An aspartate sits among the hydrophobic side chains of one helix in our target, a DUF3806 domain-containing protein from Micromonosporaceae, and the first binding loop of a nanobody gathers around it. All structures and changes in binding described here are computed predictions, not laboratory measurements.

The target: MTTIEQIDGVDRGDPPHDSSTLVRRCTTLRRKSLDRFTPEDLRIMLGQREAVPILLPLAVDMLVDNPLAEGDFYPGDLLMTVLRLPSSTWVTLQDGRRRLTAAVAAVDLDPADLPPEVIDAVATAKQNSV

The starting nanobody: QVQLVESGGGLVQVGGSLRLSCVVSGSKAGLSFIGWYRQAPGKRREMVADIVGLGFKLYAGSVKGRFTISRDNAKKTSYLQMNNVKPEDTGVYYCRLLLGRIYWGQGTQVTVSS

Computed backbone of the complex, before any changes:
Amino acid sequence: MTTIEQIDGVDRGDPPHDSSTLVRRCTTLRRKSLDRFTPEDLRIMLGQREAVPILLPLAVDMLVDNPLAEGDFYPGDLLMTVLRLPSSTWVTLQDGRRRLTAAVAAVDLDPADLPPEVIDAVATAKQNSV
Amino acid sequence: QVQLVESGGGLVQVGGSLRLSCVVSGSKAGLSFIGWYRQAPGKRREMVADIVGLGFKLYAGSVKGRFTISRDNAKKTSYLQMNNVKPEDTGVYYCRLLLGRIYWGQGTQVTVSS
């Protein structure tokens, strides 16, 4: 069972007693087996820019097969978190970015229930895939 | 549906070399978390080598320096190069892919003979 701590060799110790829930969650997730990471775990960590070199490839691989993977909030919430990452983040993962764009462009917009920001992301990806 | 098919197993002499292949189908993912596990008779399945994240490579201590994991995203294939094999390397070798859940291949037998 491989954890982020094992890969990057950084032991942050226990979070301070007065840490926010988000800080405690991120610290805990650094010790969680990557085998058990959920879309919500990825959304939390990537939203906080935590362990991006490890977690972004995992999220991209997941999203390529299921762009609408859902954390706790709505279909595509992980996708939107990933798409908001700075362009500099993608320099070492450009093949993954191309595969993600293609997968997003292939999403069927017939479902009426998708959030507007997800619909916009799909439409943008379709335009860029021409 | 995601499928993993291992090949390249067989009989190899102590000190020899063998190359295992794992072909992944049913996914367009980049194989960012693909690895090799092995199981000897009567023992637990153990990690041999993993690729994680942006190409970080992890090895079991017993194989470090002797085995090399690699992947070819264009062919959707992972390789395990086994050099200087030892009798304790005998077992069934399984390809494993982490992609939202864990996928396993059916395994390929490696037998190291003296």

Numbering runs sequentially along each chain, without an antibody scheme. The aspartate is target D61, which accepts hydrogen bonds from binder G30 and S32 in CDR1. CDR2 lies against target I7 and P53, and CDR3 reaches target D35. Each candidate is made from, and compared with, the best design so far, which we call the parent.

## Position 96

What happens if R96->Y puts an aromatic ring in place of a charge in CDR3? Predicted affinity rises. The arginine's salt bridge to target D35 is gone, and the tyrosine only grazes target M1, so the new side chain hardly explains the gain. Shifts elsewhere may contribute: binder S32 adds a hydrogen bond to the backbone of target P57, and binder F33 trades target I54 for L34. This candidate becomes the parent.

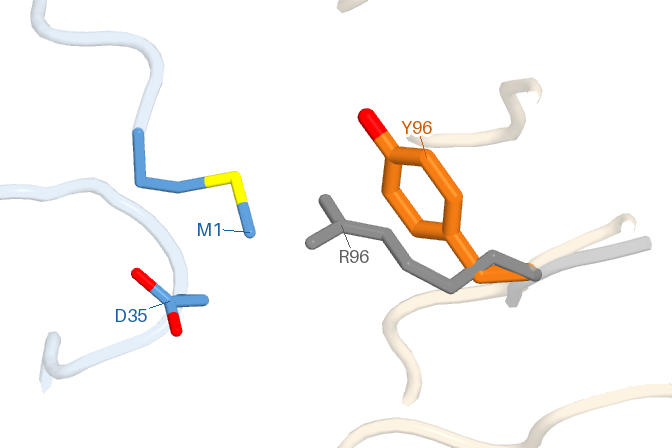
R96->Y near target M1 and D35, with the old side chain gray, the new one orange and target residues blue. Each close-up shows one of several predicted models, with close polar atoms joined by dashes; the discussion ignores those that don't recur across predictions.

## Positions 29 and 100

What comes of pairing A29->S in CDR1 with G100->F in CDR3? Predicted affinity holds about level. The serine hydrogen-bonds to target D61, where alanine simply rested. The phenylalanine lies against target M62 and A69, a surface glycine scarcely reached, while binder L99 loses target D65. New contacts need not add up to a gain, and the parent stays.

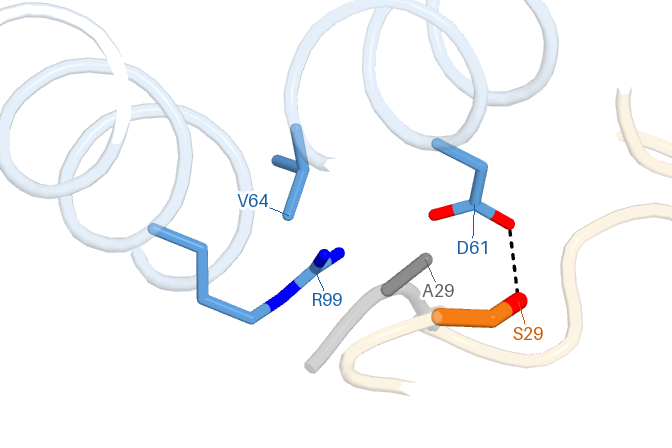
A29->S with target D61, V64 and R99.

## Positions 33 and 58

How does the nanobody take F33->W in CDR1 together with L58->Q in CDR2? The pair is expected to reduce affinity. Tryptophan keeps phenylalanine's contacts with target L34 and L58 and adds T2 and D35. Glutamine, however, barely reaches target I7, whereas the binder's leucine lay against T2, Q6 and I7. Either crowding by the larger ring or lost hydrophobic packing could be responsible, and neither change is kept.

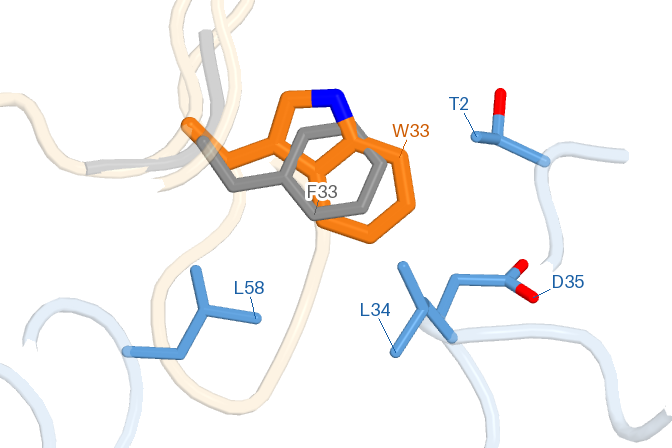
F33->W among target T2, L34, D35 and L58.

## Position 29

What does A29->S do alone? It is expected to leave affinity much as it is. The hydroxyl again bonds to target D61, perhaps earning only enough to repay the cost of shedding water. Since the earlier pair was also neutral, G100->F seems to have added little in that setting. Alanine stays.

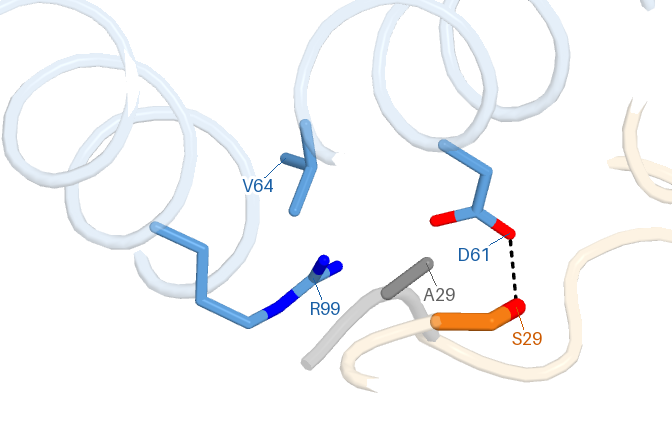
A29->S beside target D61, V64 and R99.

## Positions 32 and 53

What should we expect from S32->D in CDR1 with G53->W in CDR2? Predicted affinity falls steeply, and no reliable pose emerges. In the parent, the serine hydrogen-bonds to target D61 and the backbone of P57, while the glycine lies just off target P53, I54, P57 and L58. Aspartate would face a like charge, and tryptophan would need room that is probably lacking. Both changes are dropped.

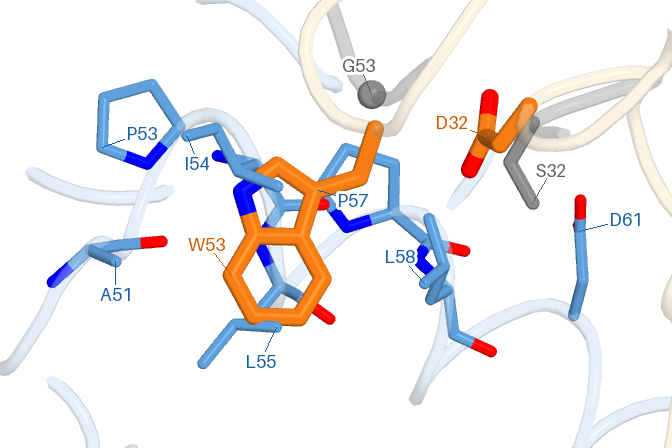
G53->W and S32->D laid onto the parent's pose, near target P53, I54, P57, L58 and D61.

## Positions 56 and 102

Suppose we add opposite charges, F56->R in CDR2 and I102->E in CDR3: what follows? A large fall in predicted affinity. Arginine finds a hydrogen bond to the backbone of target I7 but gives up the ring's packing against I7, P53 and I54. Glutamate stays against target D35, as isoleucine did, now bringing two negative charges close together. Each is a plausible cost, and the parent stands.

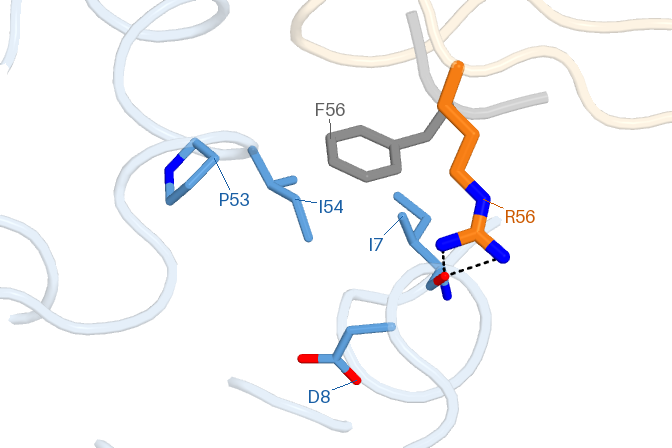
F56->R with target I7, D8, P53 and I54.

## Positions 32 and 56

Where does S32->D lead when its partner is F56->I? Affinity is expected to drop sharply, and the nanobody is modelled in a different pose. Binder position 32 leaves target P57 and D61 and only brushes R97 and N128. Position 56 leaves target I7, P53 and I54 for L83 and R84. Repulsion from target D61 could drive the move, though loss of the ring may share the blame. We keep neither change.

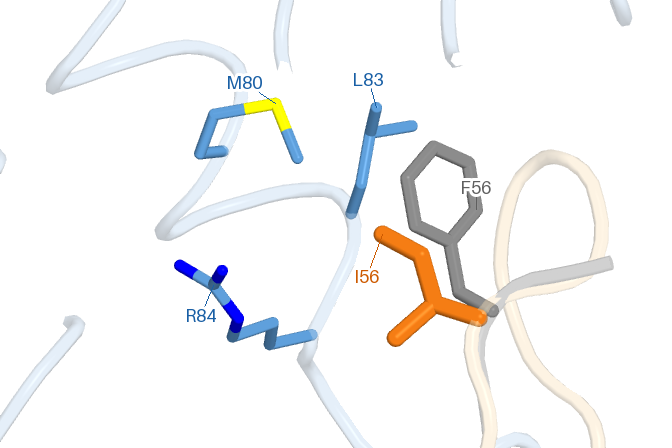
F56->I near target M80, L83 and R84, with the parent laid onto the new pose.

## Positions 58 and 99

What is the effect of L58->Y in CDR2 with L99->Q in CDR3? Predicted affinity falls. Tyrosine retains target T2 and Q6 but loses I7. Glutamine barely meets target D61, whereas leucine lay along both D61 and D65. Packing thins at both positions, which may account for the result, and the parent is retained.

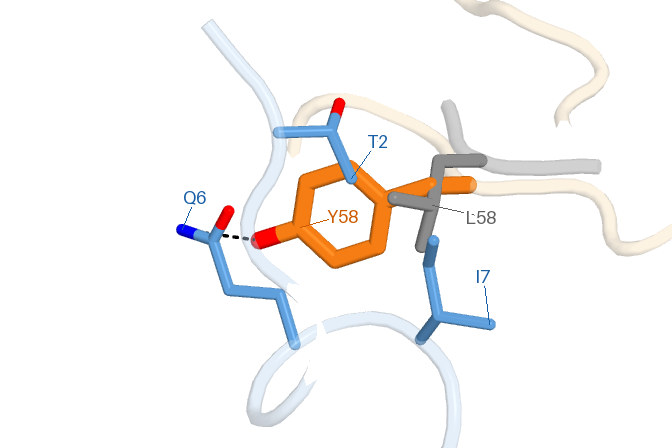
L58->Y in the binder, beside target T2, Q6 and I7.

## Positions 56 and 98

How does F56->I fare alongside L98->R in CDR3? The combination is expected to reduce affinity greatly, and it yields no trustworthy pose. The parent's L98 rests against target D35, so arginine might seem a natural partner. But hydrophobic target L34 and L58 are also nearby, and the ring covering target I7, P53 and I54 is removed at the same time. We cannot separate these effects, and both changes are discarded.

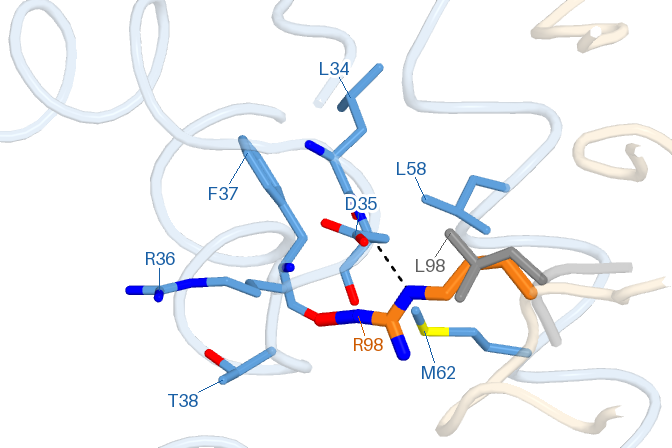
L98->R with target L34, D35, R36, F37, T38, L58 and M62.

## Positions 58 and 100

And if L58->M accompanies G100->F? This pair is expected to enhance affinity. Methionine lets go of target T2 but holds Q6 and I7. Where glycine scarcely touched target M62, phenylalanine now spreads over P39, M62, N66, A69 and L78, and binder L99 also gains M62. Covering this largely hydrophobic patch plausibly helps, but G100->F appeared earlier without benefit, so the credit belongs to the pair. Both changes pass into the new parent.

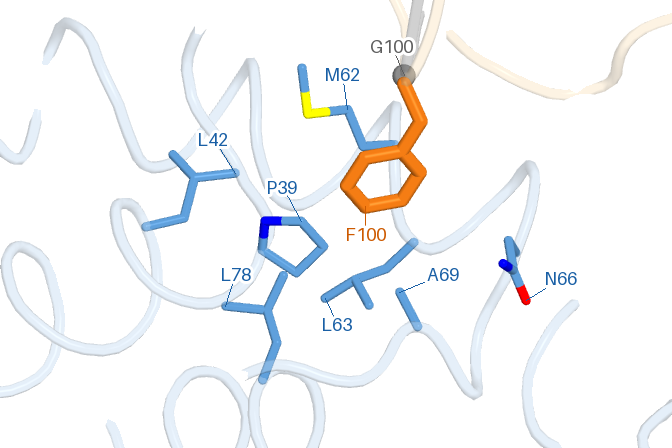
G100->F among target P39, L42, M62, L63, N66, A69 and L78.

## Positions 52 and 96

What if V52->F in CDR2 comes with Y96->R, restoring the original arginine? Predicted affinity rises. Valine touched only target I7, and the larger ring reaches T2 and L34 as well. Arginine gives up tyrosine's contact with target M1 and recovers the salt bridge to D35, while binder S27 and K28 hydrogen-bond to target D65. Because removing this arginine helped earlier, the ring may supply the gain, or the best residue at 96 may depend on its neighbours. We carry both changes forward.

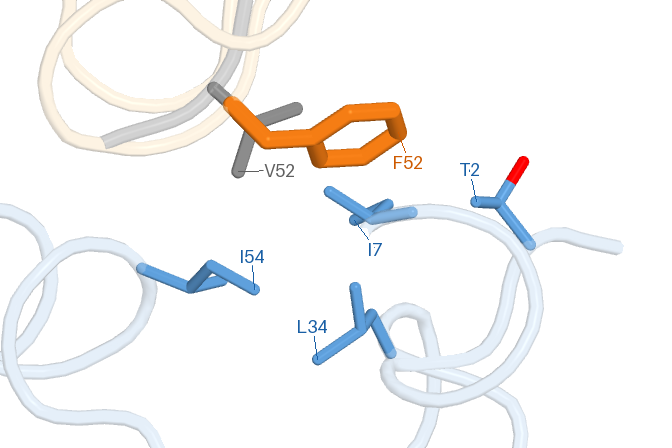
V52->F with target T2, I7, L34 and I54.

## Positions 31 and 100

What do L31->Y in CDR1 and F100->R in CDR3 do together? Predicted affinity plunges, with no dependable pose. The parent's L31 hardly touches target D61, while its F100 covers target M62, N66 and A69. A charge may suit that patch poorly, or tyrosine may disturb the shape of CDR1. The parent is unchanged.

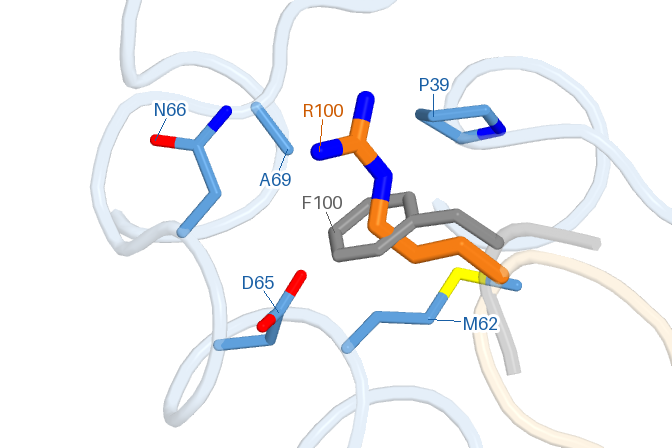
F100->R near target P39, M62, D65, N66 and A69.

## Position 33

How much difference does F33->S make by itself? It is expected to reduce affinity. Phenylalanine lies against target L34, I54 and L58, whereas serine only skims L58. With a single change we can reason more firmly: this hydrophobic cluster appears to need covering, and a small polar side chain leaves it bare. Phenylalanine stays.

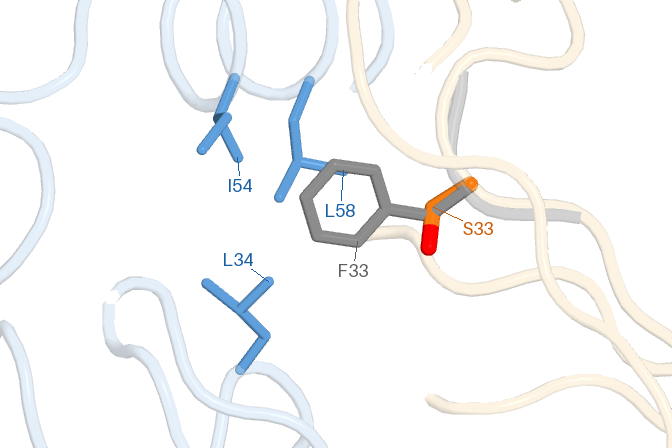
F33->S facing target L34, I54 and L58.

## Positions 33 and 99

What about F33->I combined with L99->Y? The expected loss of affinity is large, and no convincing pose is found. Isoleucine is hydrophobic, but it may not span target L34, I54 and L58 as the flat ring does. Tyrosine may be too bulky where leucine fits against target D61 and M62. Without a pose these remain guesses, and neither change is adopted.

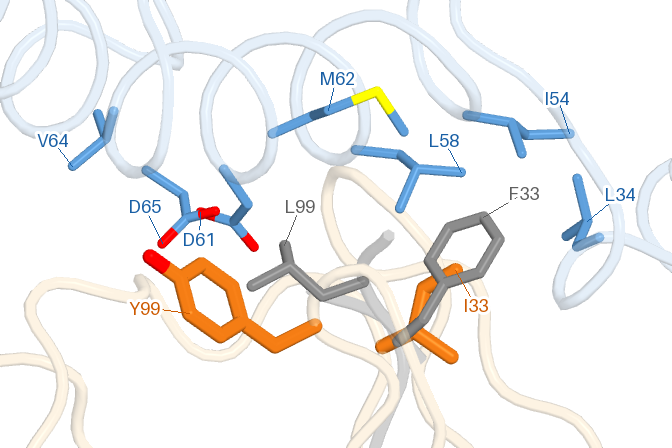
L99->Y and F33->I with target L34, I54, L58, D61, M62, V64 and D65.

## Positions 56 and 100

What does a hydroxyl on each of two rings do, with F56->Y and F100->Y? Predicted affinity barely moves. Binder Y56 keeps the packing against target I7, P53 and I54. Binder Y100 stays on target M62 and bonds to its backbone, but loses N66 and A69. The rings seem to preserve what matters, and with no clear gain the parent remains.

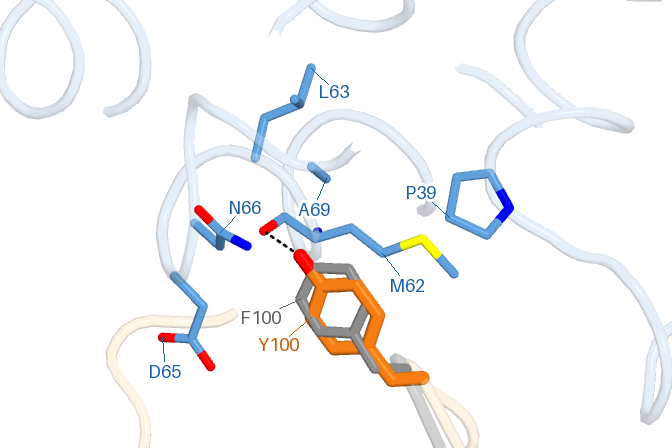
F100->Y among target P39, M62, L63, D65, N66 and A69.

## Position 32

How much can one methyl group matter, in S32->T? Predicted affinity falls a long way. Threonine keeps the hydrogen bonds to target D61 and still touches P57, but loses serine's bond to the P57 backbone. Binder F33, M58 and L99 also lose target L34, I7 and M62, respectively, despite some new contacts elsewhere. The branched side chain probably fits this tight spot badly and nudges the whole interface. Serine stays.

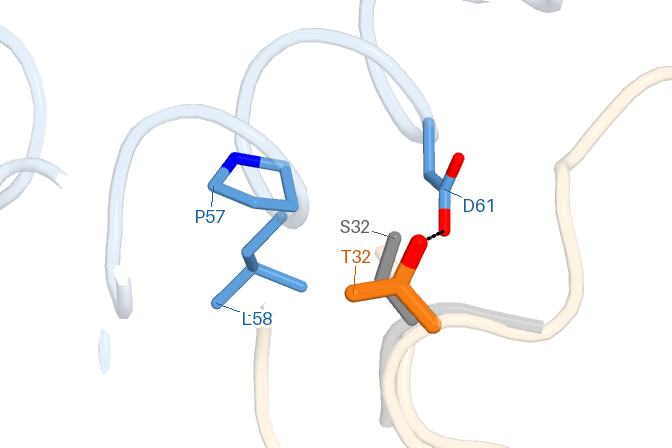
S32->T against target P57, L58 and D61.

## What the target asks of a binder

The best design carries V52->F, L58->M and G100->F, with R96 back as it began. Its predicted affinity is far above that of the starting nanobody, and its interface is modelled with confidence.

Its sequence: QVQLVESGGGLVQVGGSLRLSCVVSGSKAGLSFIGWYRQAPGKRREMVADIFGLGFKMYAGSVKGRFTISRDNAKKTSYLQMNNVKPEDTGVYYCRLLLFRIYWGQGTQVTVSS

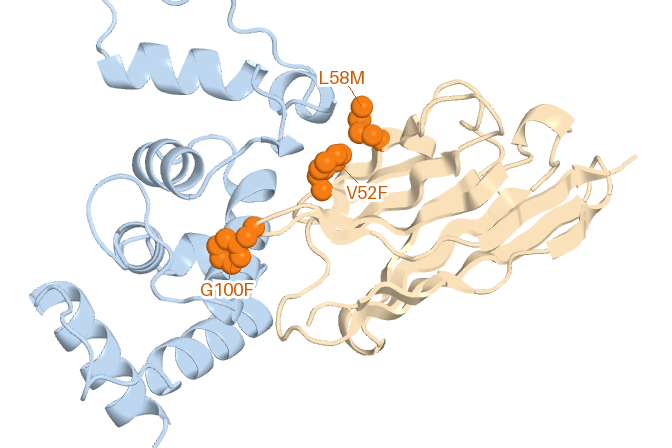
The final complex, with the target pale blue, the binder pale orange and side chains that differ from the start as orange spheres.

The predictions favor a small, unbranched hydrogen-bond donor at binder position 32, where serine bridges target D61 and the P57 backbone. Around it they favor hydrophobic cover: binder F33 over target L34, I54 and L58, and an aromatic ring at binder 56 over target I7, P53 and I54. Binder F52 and M58 beside target I7, and F100 on the target M62 patch, extend that cover, although each arrived as half of a pair. The leucines at binder 98 and 99 are best left alone on this evidence.

Extra polar contacts are a less certain investment. A hydrogen bond from binder 29 brings no predicted gain, and the value of binder R96's salt bridge to target D35 is unresolved. The clearest things to avoid are threonine at binder 32 and serine at 33. The paired changes also caution against acidic side chains facing target D61 or D35, bulk at binder 53, and charges in place of the rings at binder 56 and 100.